Designing a minibinder for a carboxypeptidase regulatory-like domain

The chemical problem at this site is how to grip a helix that offers little to hold. The target, a carboxypeptidase regulatory-like domain-containing protein from Nocardiopsaceae, presents an alanine-rich helical face bordered by charged residues and proline-rich loops. No binder here has been made or assayed, so all structures and outcomes are predictions.

Target sequence: MTGPDGEEHPPERVMAAARAAHRMRRPDTVLADLLSDSAADPPPGLRAGPGPRLLTFGAAGVELHLQVTVHGDTCDIAGQLVPPARSAVEFRHAGGAFHHTSDSDGAFVLRSLPRTPFSLVCSPSLPGSRPLATPWTPVR

Starting binder, 71 residues: SEEEERKMREMFREAVRWFYRVGRRRTGGGKSPALREMERKLREFERANPQEMIDIVLEVLALYKEILENF

The binder docks through its first and third helices. Every mutation is in the binder, and each mutant is compared with the parent sequence, the best design up to that point.

Mutant 1 combines p.Arg40Lys and p.Val57Leu. Arg40, in the second helix, has no lasting target contact, while Val57, in the third, rests on target Ala21. The mutant ranks about level with the parent sequence, which is kept. Leu57 also reaches target Ala17, apparently to little benefit, and Lys40 remains uninvolved.

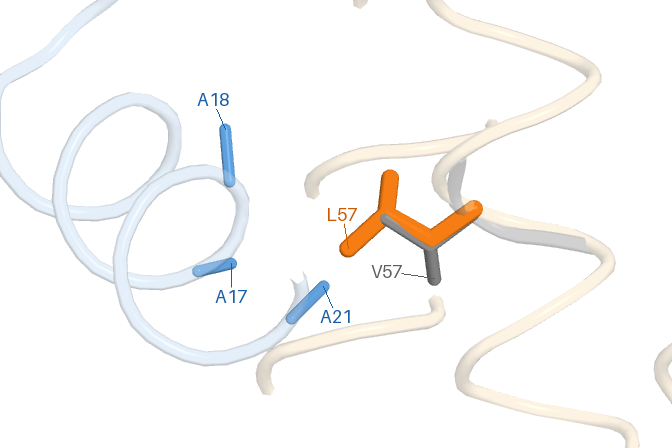
The p.Val57Leu site near target Ala17, Ala18 and Ala21, with the old binder laid onto the new pose, the old side chain gray, the new one orange and target residues blue. Throughout, dashed lines are the polar contacts of just the one model drawn; some don't hold up in repeat predictions, and the text doesn't count them.

Mutant 2 carries p.Leu58Tyr and p.Tyr64Leu in the third helix. Leu58 nestles among target Ala21, His22, Arg25 and Trp136, and Tyr64 grazes target Glu8 and Pro10. This pair ranks far worse and is dropped. No reliable binding mode emerges; a rigid, hydroxyl-bearing ring may fit poorly where leucine sits.

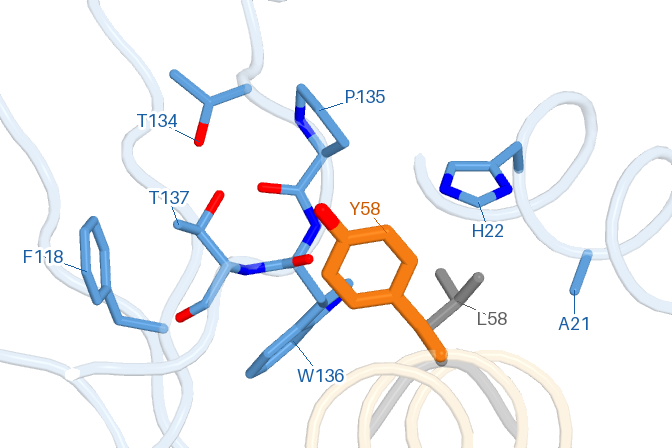
The p.Leu58Tyr site on the earlier pose, near target Ala21, His22 and Trp136.

In mutant 3, p.Leu58Lys changes the same leucine, and p.Glu66Arg replaces a residue that brushes target Pro138. It ranks far worse, with no trustworthy placement, and is discarded. Lysine would bring positive charge into a partly nonpolar niche beside target Arg25, a plausible penalty.

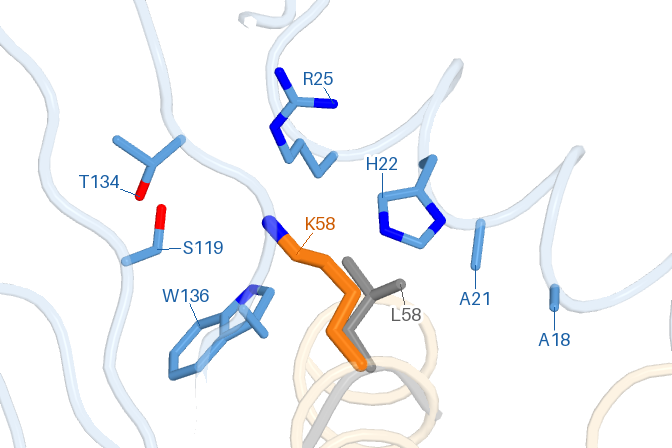
The p.Leu58Lys site on the earlier pose, with target His22, Arg25 and Trp136.

Mutant 4 has p.Thr27Val, p.Ile54Gln and p.Asp55Glu. Of these positions only Ile54 consistently meets the target, at Ala21, Met24 and Arg25. A worse ranking rules it out. Its docking is uncertain, perhaps because a polar amide covers that greasy patch less well than isoleucine.

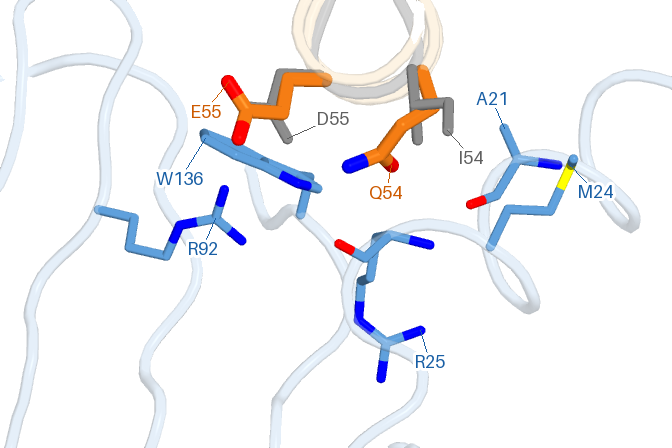
The p.Ile54Gln and p.Asp55Glu sites on the earlier pose, near target Ala21, Met24 and Arg25.

Mutant 5 brings together p.Glu14Lys, p.Glu59Pro and p.Leu61Ile. Glu14 forms a salt bridge with target Arg13, Glu59 lies against target Ala94, and Leu61 skims target Ala18 and His22. The combination ranks far worse and is abandoned. It has no dependable pose, and either the charge reversal or a proline within the third helix could be responsible.

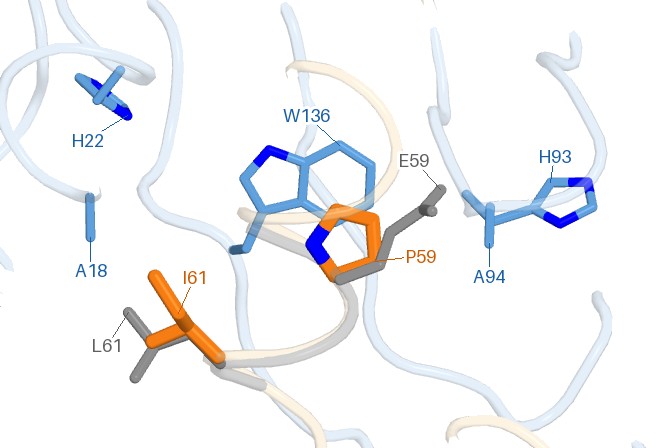
The p.Glu59Pro and p.Leu61Ile sites with target Ala18, His22 and Ala94.

Mutant 6 pairs p.Ile54Ala with p.Leu58Phe, changing neighbors that share target Ala21 and Arg25. It ranks worse, so the parent sequence stands. Ala54 keeps only target Ala21, and Phe58 only target Trp136. Both are still nonpolar, which suggests that shape matters as well as hydrophobicity.

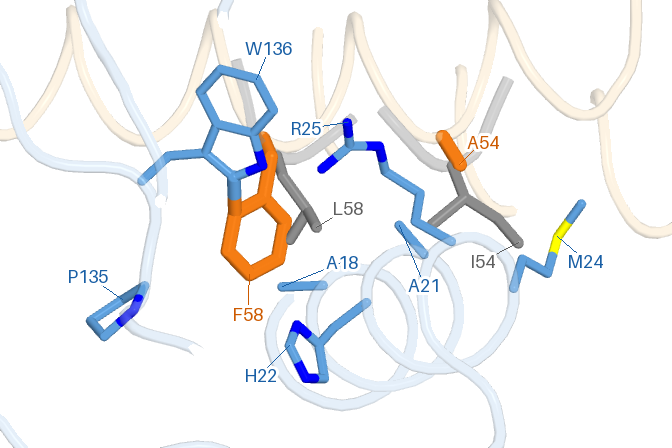
The p.Leu58Phe and p.Ile54Ala sites with target Ala21, Met24, Arg25 and Trp136.

Mutant 7 joins p.Gln51Glu, at a residue just within reach of target Arg25, to p.Leu58Lys in the niche beside it. The result ranks far worse and is set aside, with no credible complex. Lys58 has now fared badly with different partners, making it the likelier cause.

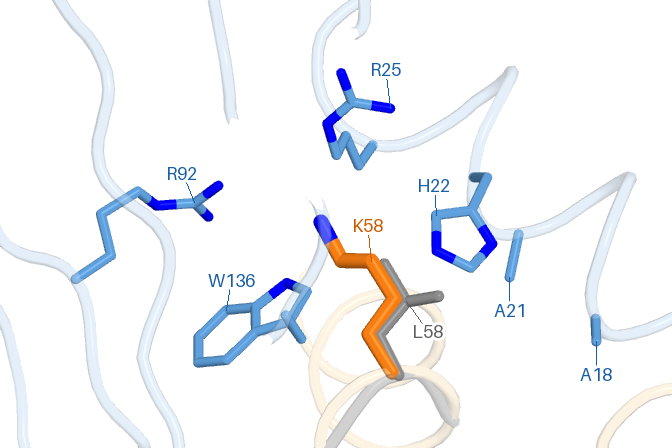
The p.Leu58Lys site on the earlier pose, beside target Ala21, Arg25 and Trp136.

Mutant 8 contains p.Glu14Trp, p.Trp18Tyr and p.Glu59Met. Besides the Glu14 salt bridge and the Glu59 contact with target Ala94, this involves Trp18, which spreads over target Glu8 through Pro11 and Val14. It ranks worse and is not retained. The pose is unresolved, but tryptophan cannot pair with arginine as a carboxylate does, and tyrosine offers the prolines a smaller ring surface.

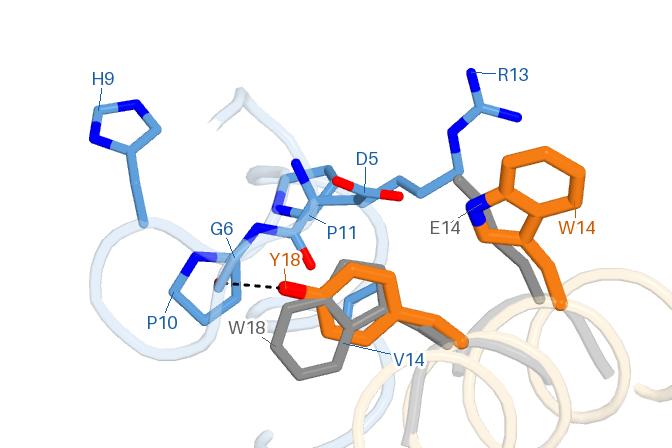
The p.Trp18Tyr and p.Glu14Trp sites with target Pro10, Pro11, Arg13 and Val14.

Mutant 9 consists of p.Gln51Ser, p.Ile54Val and p.Ala62Phe. Gln51 grazes target Arg25, Ile54 covers target Ala21, Met24 and Arg25, and Ala62 meets target Pro117 and Trp136. Ranking worse, it goes no further. Val54 no longer reaches Arg25, and neither Ser51 nor Phe62 holds a contact, so thinner packing is a likely explanation.

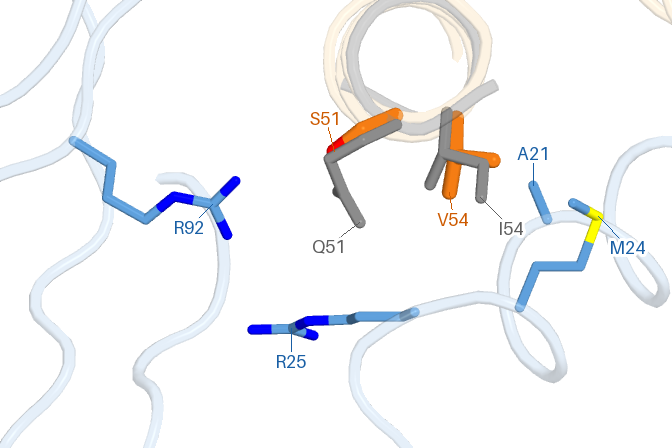
The p.Ile54Val and p.Gln51Ser sites near target Ala21, Met24 and Arg25.

In mutant 10, p.Val22Thr alters a contact with target Glu8, and p.Leu58Ser alters the leucine beside target His22 and Trp136. This one ranks worse and is rejected. No firm placement is found; serine is probably too small and polar to fill the leucine's space.

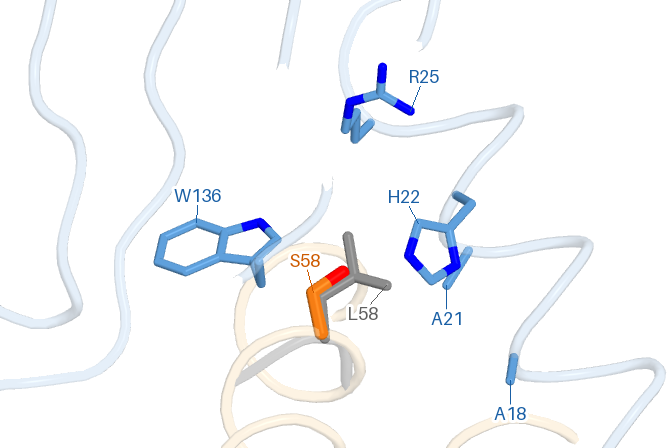
The p.Leu58Ser site on the earlier pose, with target Ala21, His22 and Trp136.

Mutant 11 introduces p.Ala15Met and p.Val57Ile, at residues facing target Val14 and Ala21 respectively. The parent sequence stays, as the mutant ranks worse and docks ambiguously. Since position 57 tolerates leucine, crowding by Met15 is the more natural suspect.

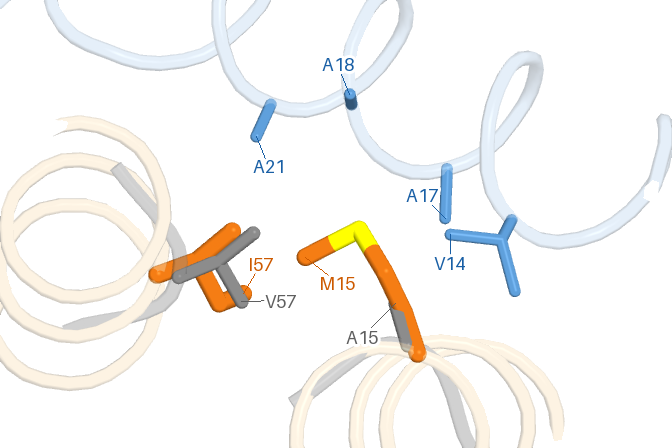
The p.Ala15Met and p.Val57Ile sites on the earlier pose, near target Val14 and Ala21.

Mutant 12 carries p.Glu5Phe and p.Arg24Leu, both at first-helix positions without a persistent target contact. It ranks better and becomes the parent sequence. Phe5 settles against target Pro117, Leu24 stays clear of the target, and binder Gln51 gains a hydrogen bond to target Trp136. Aromatic rings pair well with proline, so the new packing may contribute.

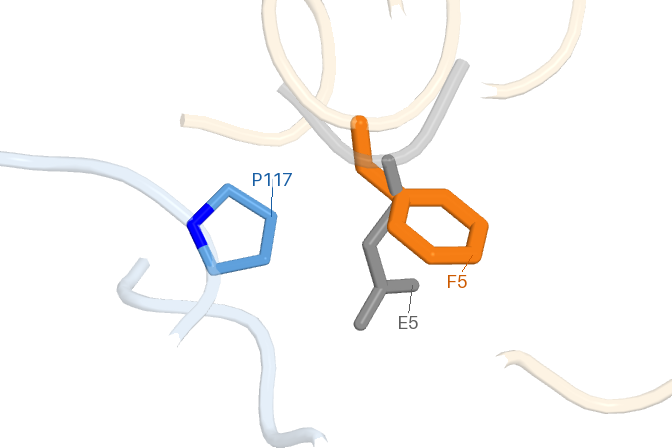
The p.Glu5Phe site and target Pro117, with the old binder laid onto the new pose.

Mutant 13 combines p.Met8Tyr and p.Phe12Trp. Met8 now touches target Met24 and Pro117, while Phe12 lies across target Ala17, Ala20, Ala21 and Met24. The pair ranks far worse and is dropped. Trp12 hydrogen-bonds to the Ala17 backbone but loses Ala20, Tyr8 trades its partners for Ala20, and binder Val22 leaves target Glu8. The bulkier side chains seem to disturb the fit more than a hydrogen bond can repay.

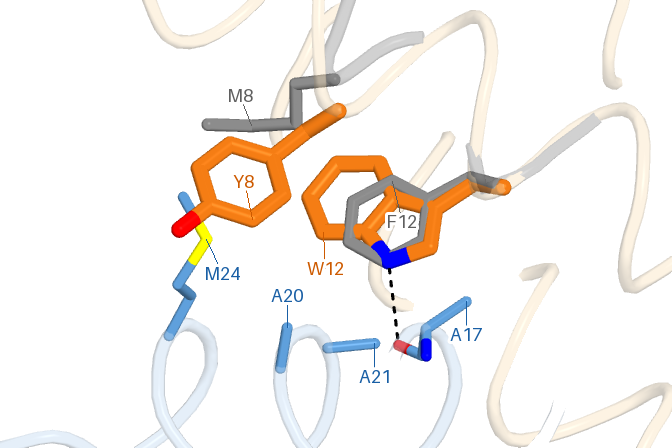
The p.Phe12Trp and p.Met8Tyr sites by target Ala17, Ala20 and Met24, with the old binder laid onto the new pose.

Mutant 14 has p.Phe12Arg and p.Ile54Trp. Both original residues cover target Ala21 and Met24, and Ile54 now also meets target Trp136. It ranks far worse and is discarded without a convincing pose. Charge on the alanine face and excess bulk beside it are both possible causes.

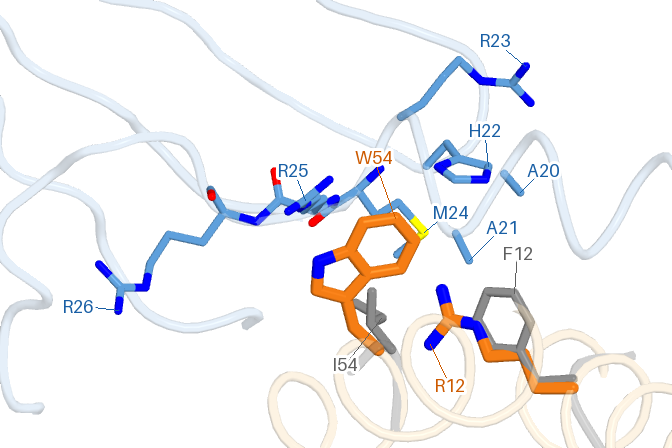
The p.Ile54Trp and p.Phe12Arg sites on the earlier pose, near target Ala20, Ala21 and Met24.

Mutant 15 groups p.Phe12Gln, p.Val22Thr and p.Gln51Leu, at residues contacting the target's alanine face, Glu8 and Trp136 respectively. A far worse ranking leaves the parent sequence in place. The docking is unclear, though the mutations remove both a nonpolar ring and a side chain able to hydrogen-bond.

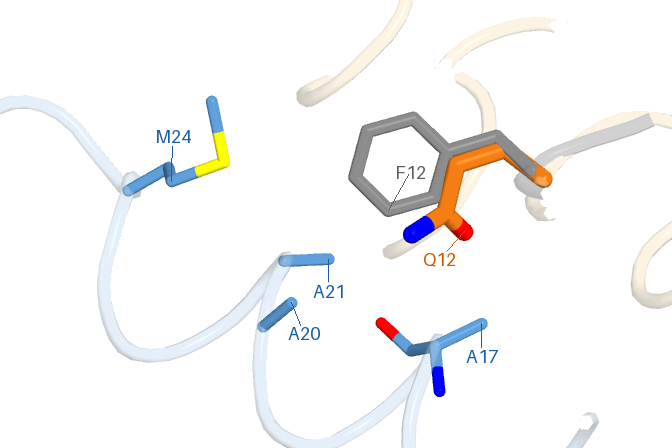
The p.Phe12Gln site on the earlier pose, with target Ala17, Ala20, Ala21 and Met24.

Mutant 16 pairs p.Phe5Leu with p.Phe12Pro, replacing the rings on target Pro117 and on the alanine face. It ranks far worse, lacks a reliable pose and is set aside. Proline probably distorts the first helix while leaving the alanines uncovered.

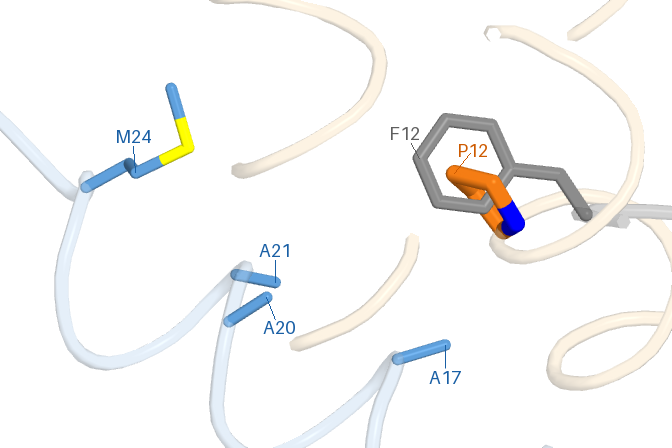
The p.Phe12Pro site with target Ala17, Ala20, Ala21 and Met24.

In mutant 17, p.Glu2Val changes a residue skimming target Val139, and p.Phe5Ala changes the ring on target Pro117. This ranks worse and is not kept. Neither new residue holds a contact, and the binder shifts: Met8 leaves target Pro117, Gln51 and Ile54 lose target Trp136, and Ile54 regains target Arg25. Phe5 may have been steadying the binder against those loops.

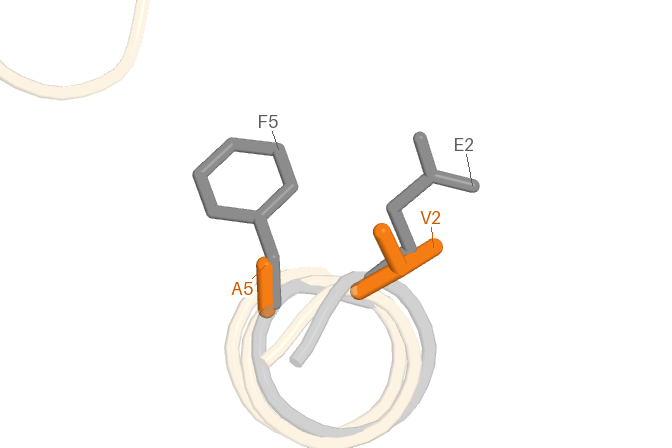
The p.Phe5Ala and p.Glu2Val sites, with the old binder laid onto the new pose and no target residue near enough to draw.

Mutant 18 carries p.Glu4Ala, p.Phe5Glu and p.Pro50Leu. Glu4 brushes target Arg115 and Thr116, Phe5 rests on target Pro117, and Pro50 grazes target Trp136. It ranks better and takes over as the parent sequence. Leu50 lies against target Pro117, Trp136, Thr137 and Pro138, while Ala4 and Glu5 only skim target Arg115 and Pro138, and binder Val22 loses target Glu8. Leucine plausibly takes over the covering of Pro117, making the ring dispensable, although no mutant isolates it.

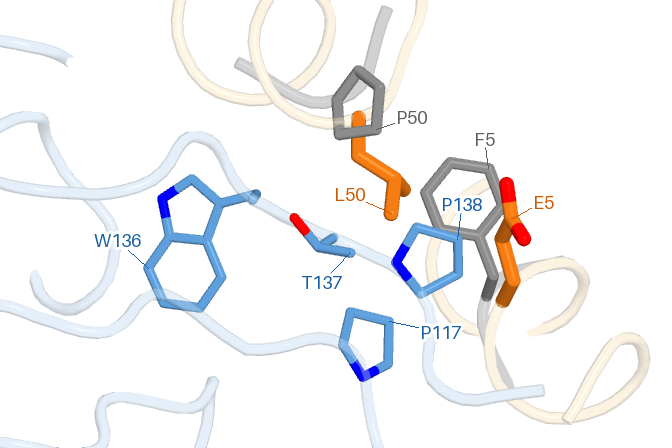
The p.Pro50Leu and p.Phe5Glu sites with target Pro117, Trp136, Thr137 and Pro138.

Mutant 19 combines p.Met11Asn and p.Ala62Asp. Met11 leans on target Ala17, and Ala62 by now has no lasting target contact. The mutant ranks better and is adopted. Asn11 only grazes Ala17, Asp62 stays off the target, binder Gln51 gains target Leu31, and binder Phe12 loses target Ala20 and Met24. These contacts do not clearly explain the gain.

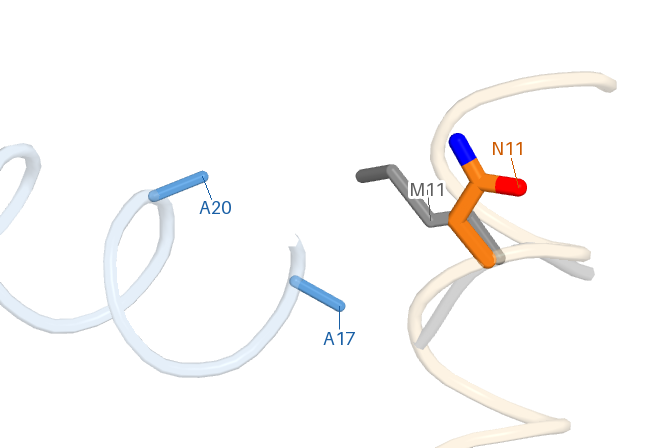
The p.Met11Asn site with target Ala17 and Ala20.

Mutant 19 is the best design overall, ranking far better than the start with a confidently predicted interface. It retains p.Glu4Ala, p.Met11Asn, p.Arg24Leu, p.Pro50Leu and p.Ala62Asp, with position 5 back to glutamate.

Final binder: SEEAERKMRENFREAVRWFYRVGLRRTGGGKSPALREMERKLREFERANLQEMIDIVLEVLDLYKEILENF

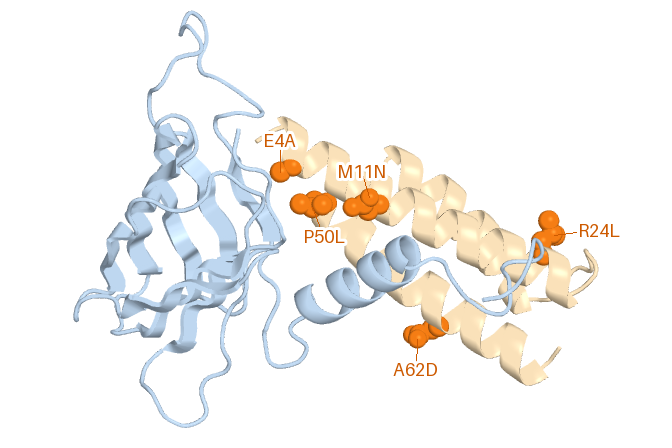
The whole final complex, with the target pale blue, the binder pale orange and side chains differing from the start as orange spheres.

The predictions favor well-fitted nonpolar side chains over the target's helix: binder Phe12, Ile54 and Leu58 around target Ala21, Met8 on target Met24, and Ala15, Trp18 and Phe19 at target Val14, with Trp18 extending onto the adjacent prolines. Position 57 accepts valine or leucine. The target's Pro117 and Trp136 region appears to reward nonpolar cover, supplied finally by binder Leu50, alongside a hydrogen bond from Gln51 to the Trp136 backbone. At the rim, the modelled complex pairs opposite charges: binder Glu14, Arg25 and Arg26 with target Arg13, Glu7 and Glu8 respectively.

The predictions disfavor charged, polar, undersized or bulkier replacements at binder positions 12, 54 and 58, as well as proline within the contacting helices. Because every mutant changes several residues, these recurring patterns are a safer guide than the apparent effect of any single mutation.